Client: The target is the PTS EIIA type-2 domain-containing protein from Corynebacterium argentoratense.

Target sequence: MNIREFFTTATVQKIFARSNRPARTNTPPNEEPTDRSPYATEDLVVFDVDVDDHPYAVLAFLSELLHEQQRCTDPQQLLSELWDRELKMDTGIPLGIAIPHCRSTAITEPTVAMLRLAQGVDFSGPDGPSDLIFCIACPATSGREHLKILSRLSRHLVDQAFVASLRSASSPDAVAARINQAVTHG

Starting minibinder: MRRRRRRRRRLFRRFKRVLFRILRKMLKKSGDDDEVDDKVGLALVLLFKGMDGDVDAKILRELVKIVSANSDDEDEVEELEDLVNEMIELD

Consultant: Every structure and binding outcome here is a computer prediction, not a measurement.

Client: The first trial changes the binder's Arg17 to Val and Asp52 to Tyr. What happens?

Consultant: It scores far below the starting design, which remains the parent sequence, the best so far. Arg17 hydrogen-bonds to the backbone of target Pro126, and Asp52 forms a salt bridge with target Arg85. Neither replacement can reproduce those bonds, and the variant cannot be placed reliably.

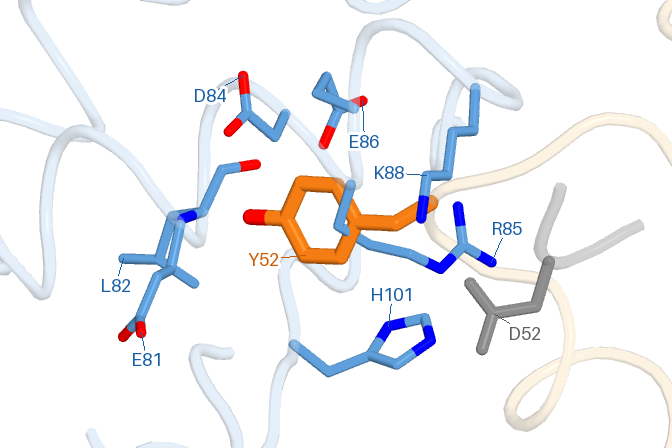
Asp52 to Tyr, overlaid on the parent's pose near target Arg85 and His101, with the old side chain gray, the new orange and target residues blue. Dashes in these pictures mark polar contacts in a single prediction; the text counts only contacts that most of the models share.

Client: What about Arg9 to Lys with Phe48 to His?

Consultant: The modelled interface deteriorates. Lys9 only grazes target Asp90, where arginine makes a salt bridge. His48 gains a hydrogen bond to target Ser154 but gives up packing against Ile99 and His101.

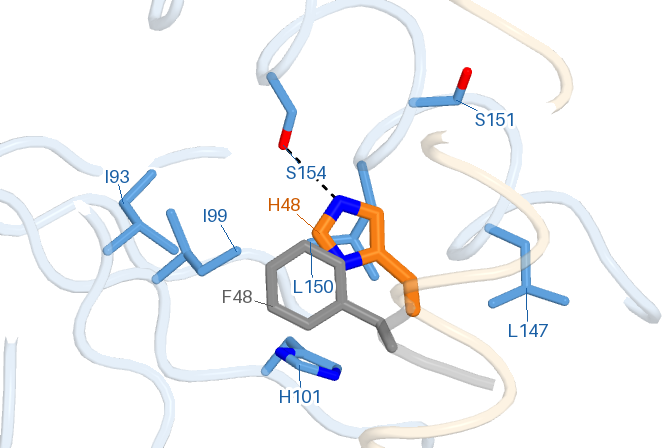
Phe48 to His, beside target Ile99, His101 and Ser154.

Client: And Asp37 to Asn with Gly41 to Asp?

Consultant: This pair is expected to enhance affinity, and both replacements enter the parent sequence. Gly41's backbone hydrogen bond to target Ser151 gives way to a salt bridge with target Arg155, against which position 37 still rests. The negative charge seems better placed at 41, though neither replacement is tested alone.

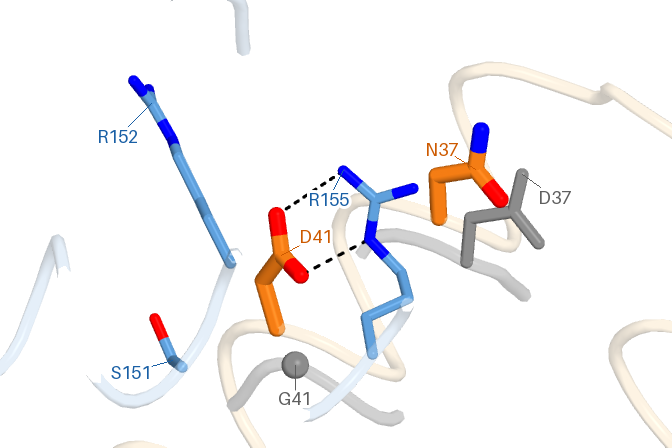
Gly41 to Asp and Asp37 to Asn, near target Ser151, Arg152 and Arg155.

Client: How do Phe20 to Gln and Asp52 to Glu fare?

Consultant: They score far below the parent sequence, and the binder sits differently. Phe20's hydrophobic contact with target Ile93, Pro94 and Val158 disappears, as do Asp52's bonds to target Arg85 and His101. Either loss could explain the shift.

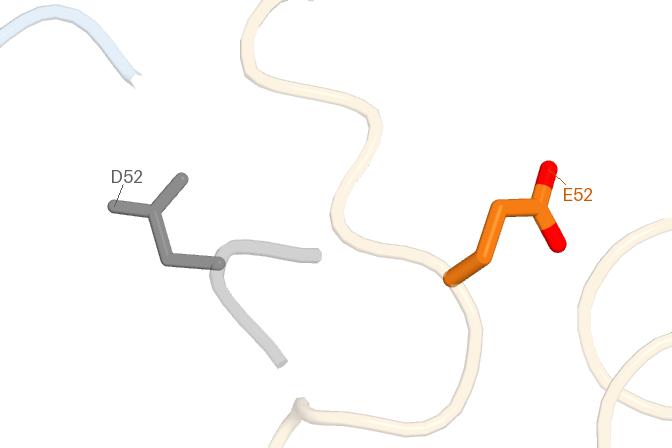
Asp52 to Glu, with the old binder overlaid on the new pose and no target residue close enough to draw.

Client: Suppose Phe12 goes to Met and Asn37 to Trp?

Consultant: Predicted affinity falls. Met12 still meets target Met89, and Trp37 touches target His156 as well as Arg155. The cost may lie elsewhere, including Arg17's lost salt bridge with target Asp127.

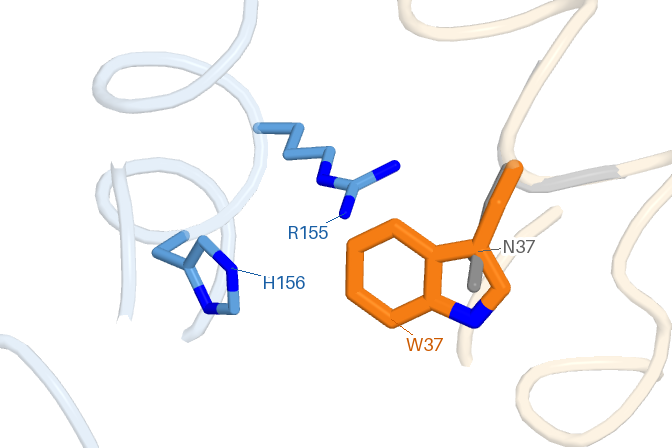
Asn37 to Trp, beside target Arg155 and His156.

Client: What comes of Arg13 to Met and Phe48 to Tyr?

Consultant: The variant scores about level with the parent sequence, which stays. Met13 loses arginine's hydrogen bond to the backbone of target Ser124. Tyr48 gains one to target Ser154 but leaves Ile99. Gains and losses may cancel.

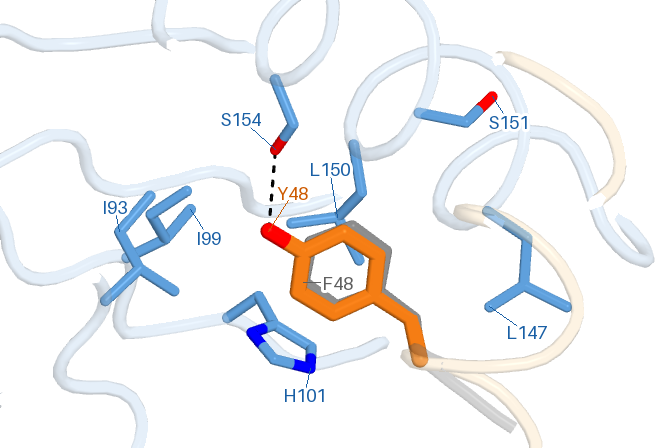
Phe48 to Tyr, near target Ile99, Leu150 and Ser154.

Client: And Lys16 to Arg with Phe48 to Glu?

Consultant: The modelled interface deteriorates sharply, with no dependable binding arrangement. In the parent sequence, Lys16 bonds to the target backbone at Asp90 and Gly92, while Phe48 lies against target Ile99, Leu150 and Ser154. Burying a charge in that largely hydrophobic patch is probably costly, though Arg16 may contribute.

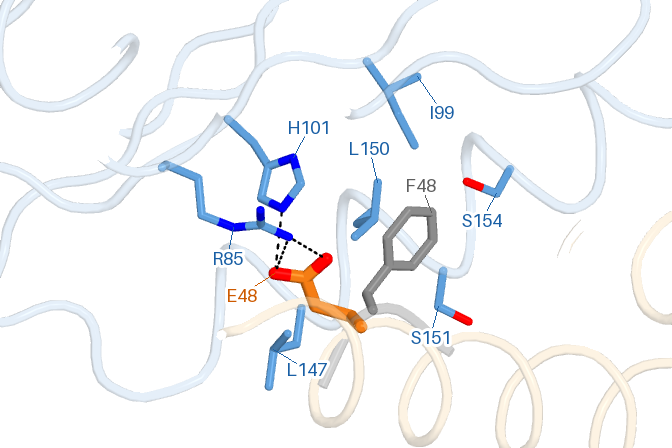
Phe48 to Glu, with target Ile99, His101 and Leu150.

Client: What does the trial of Phe20 to Leu, Met51 to Phe and Gly53 to Tyr show?

Consultant: It is expected to reduce affinity greatly. The binder shifts, taking position 51 from target Met89 and Thr91 to Val158. Leu20 keeps none of phenylalanine's packing, and position 53 still makes no lasting contact. Position 20 may need its ring, although the other replacements cloud that inference.

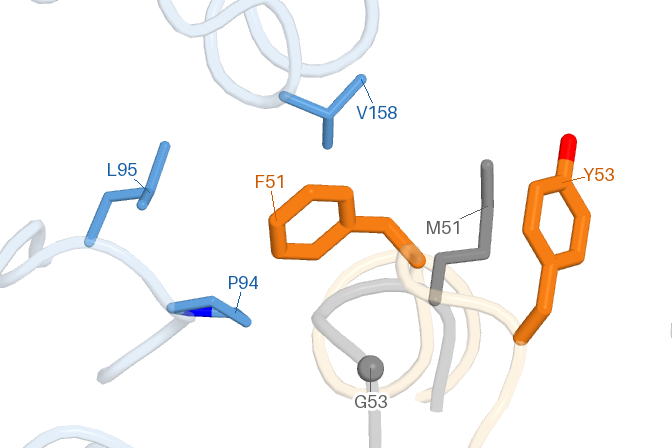
Met51 to Phe and Gly53 to Tyr, with the old binder overlaid on the new pose near target Pro94, Leu95 and Val158.

Client: How about Arg17 to Lys, Asn37 to Trp and Asp52 to Glu?

Consultant: That scores far below the parent sequence. Lys17 keeps the salt bridge to target Asp127 but loses the backbone bond to Pro126, and Trp37 again reaches target His156. Glu52 trades target Arg85 and His101 for His146. Preserving charge, it seems, does not preserve geometry.

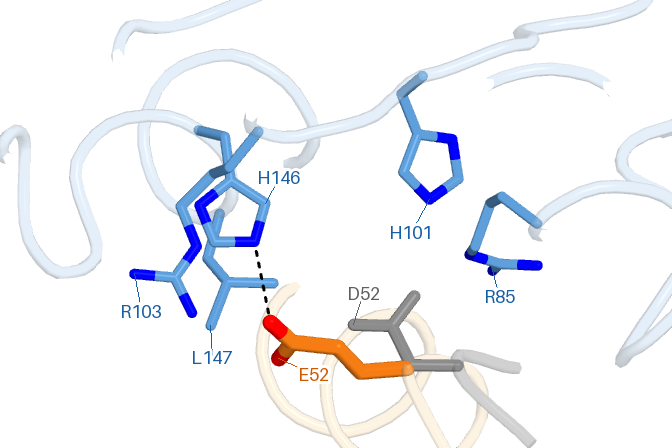
Asp52 to Glu, near target Arg85, His101 and His146.

Client: And Arg24 to Gln with Val40 to Gln?

Consultant: Predicted affinity drops steeply. Gln24 retains the bond to target Val158's backbone but loses Gln160, while position 40 still touches target Arg155. Contacts elsewhere shift both ways, and none of this clearly explains so large a drop.

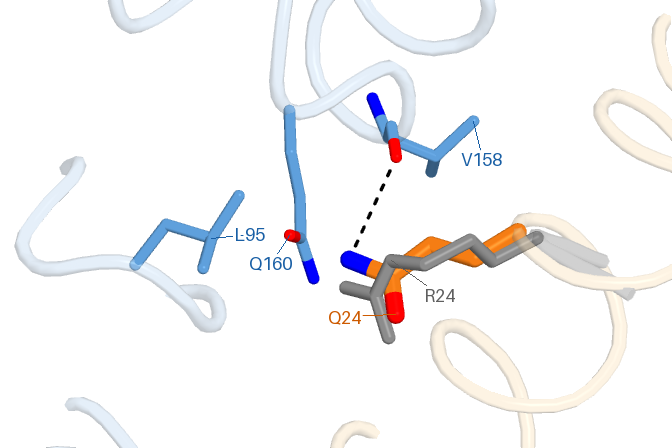
Arg24 to Gln, beside target Val158 and Gln160.

Client: What follows from Phe12 to Arg, Lys16 to Thr and Leu27 to Tyr?

Consultant: The modelled interface deteriorates badly. Arg12 adds a bond to target Lys88's backbone, and Tyr27 reaches target Asp159. Thr16, however, rests on target Ile93, apparently too short for lysine's backbone bonds to Asp90 and Gly92. That loss may outweigh the gains.

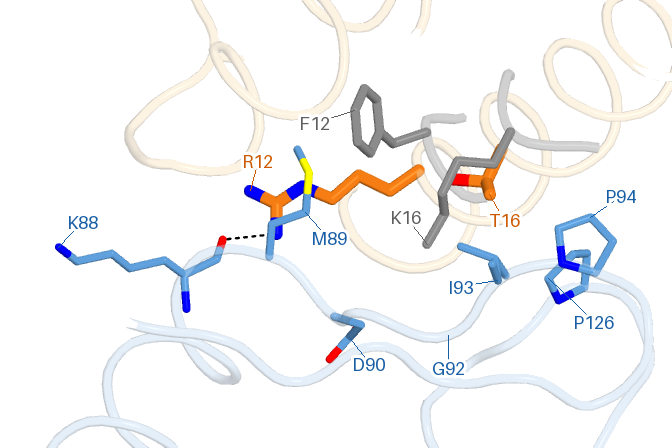
Lys16 to Thr and Phe12 to Arg, near target Met89, Asp90 and Gly92.

Client: What of Leu27 to Phe, Lys49 to Gln and Met51 to Tyr?

Consultant: Together they score far below the parent sequence. Tyr51 gains a bond to target Asp90's backbone, and Gln49 removes a positive charge near target Arg144. But Gln49 scarcely reaches target Leu147, and Phe27 leaves target Arg155 and Val158 for Asp159, so lost packing may dominate.

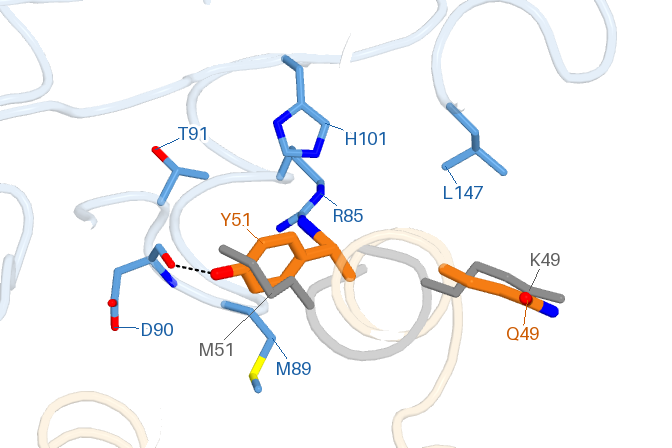
Met51 to Tyr and Lys49 to Gln, with target Arg85, Met89 and Leu147.

Client: And Arg17 to Ser with Phe48 to Val?

Consultant: A large reduction in affinity is expected. Ser17 still touches target Pro126 but bonds to neither it nor Asp127. Val48 keeps target Leu150 and adds Leu147, yet loses Ile99 and Ser154. Both replacements probably lack reach.

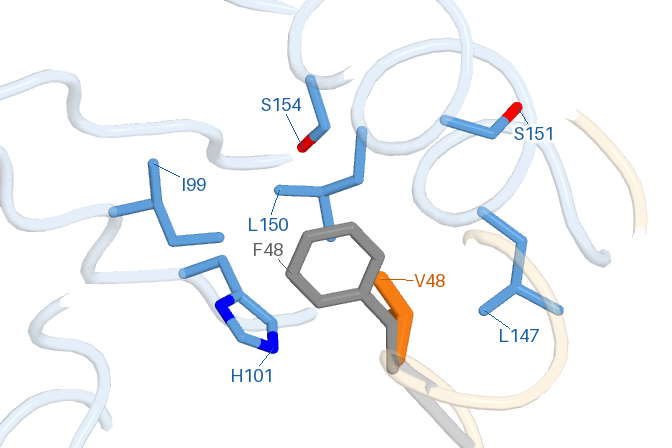
Phe48 to Val, near target Ile99, Leu147 and Leu150.

Client: What happens with Asn37 to Trp and Asp41 to Lys?

Consultant: The variant scores far below the parent sequence and finds no convincing placement. Both original residues touch target Arg155, and lysine would turn Asp41's attraction into repulsion. Trp37 may share the blame.

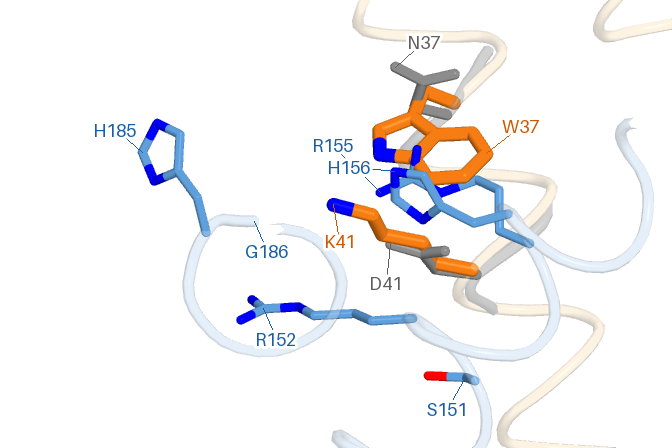
Asp41 to Lys and Asn37 to Trp, overlaid on the parent's pose near target Arg152, Arg155 and His156.

Client: How does Val45 to Gln with Phe48 to Tyr compare?

Consultant: It scores above the parent sequence, and both replacements are kept. Gln45 settles against target Ser151, which valine only brushes. Tyr48 hydrogen-bonds to target Ser154, this time keeping Ile99 too. The contrast with the earlier tyrosine trial could reflect either adding Gln45 or retaining Arg13.

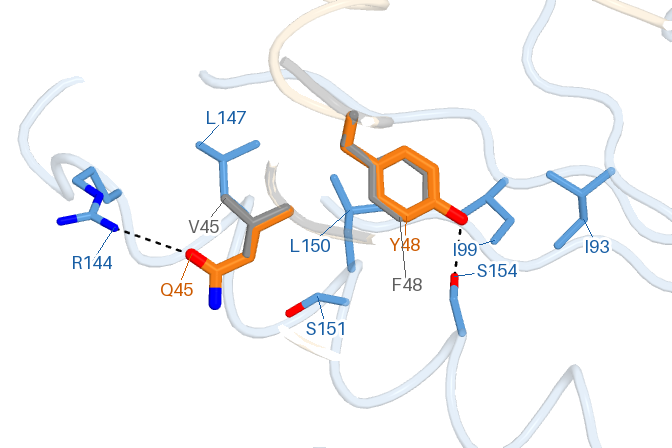
Phe48 to Tyr and Val45 to Gln, beside target Ile99, Ser151 and Ser154.

Client: And Leu44 to Phe, Leu47 to Met and Tyr48 to Trp?

Consultant: The modelled interface improves, and all three carry forward. Phe44 extends leucine's packing to target Val158. Trp48 keeps target Leu150 and the Ser154 hydrogen bond, exchanging Ile99 for Thr91, Ile93 and His101. Position 47 has no persistent target contact either way, so the larger rings are the likelier cause, though neither is isolated.

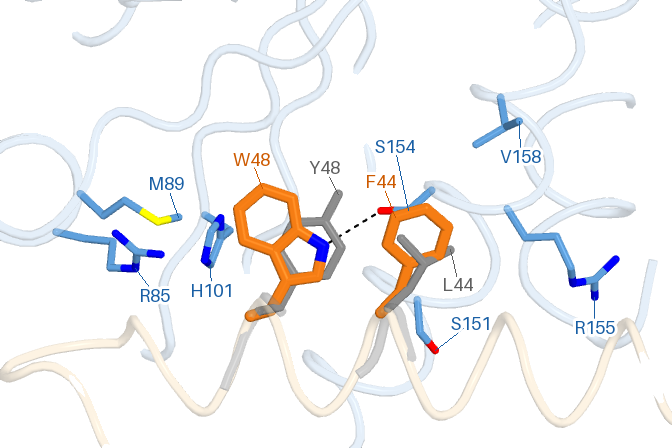
Tyr48 to Trp and Leu44 to Phe, near target His101, Ser154 and Val158.

Client: Which design is best overall?

Consultant: That one, which scores far above the start with a confidently predicted interface. It carries Asp37 to Asn, Gly41 to Asp, Leu44 to Phe, Val45 to Gln, Leu47 to Met and Phe48 to Trp.

Final sequence: MRRRRRRRRRLFRRFKRVLFRILRKMLKKSGDDDEVNDKVDLAFQLMWKGMDGDVDAKILRELVKIVSANSDDEDEVEELEDLVNEMIELD

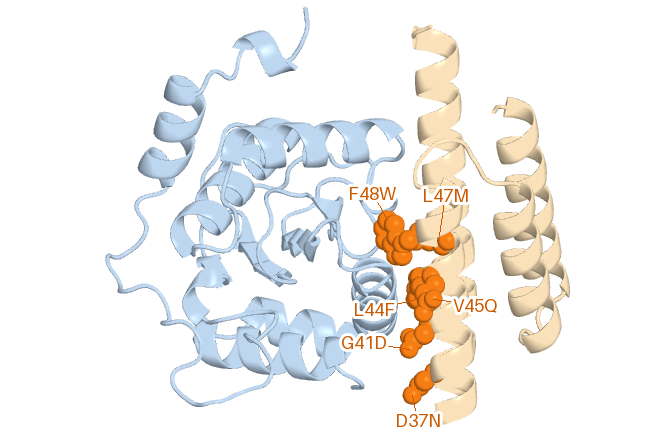
The whole final complex, with the target pale blue, the binder pale orange and side chains that differ from the start as orange spheres.

Client: So what does this target want from a binder?

Consultant: The replacements come in groups, so each position's preference is an inference. On the binder's second helix, the predictions favor Asp41 facing target Arg155, with Asn37 alongside, Phe44 reaching target Val158, and Gln45 against target Ser151. Position 48 suits a large aromatic that covers the patch around target Leu150 while hydrogen-bonding to Ser154.

On the first helix, they favor keeping Phe20 and Leu27 for hydrophobic packing around target Val158, and the long, positive Lys16 and Arg17 for bonds to the target's loop backbones. In the binder's loop, the short acid Asp52 suits target Arg85.

They disfavor a small or acidic residue at 48, a positive charge at 41, tryptophan at 37 and losing the ring at 20. Even conservative replacements deserve caution when they disturb an existing salt bridge or backbone bond.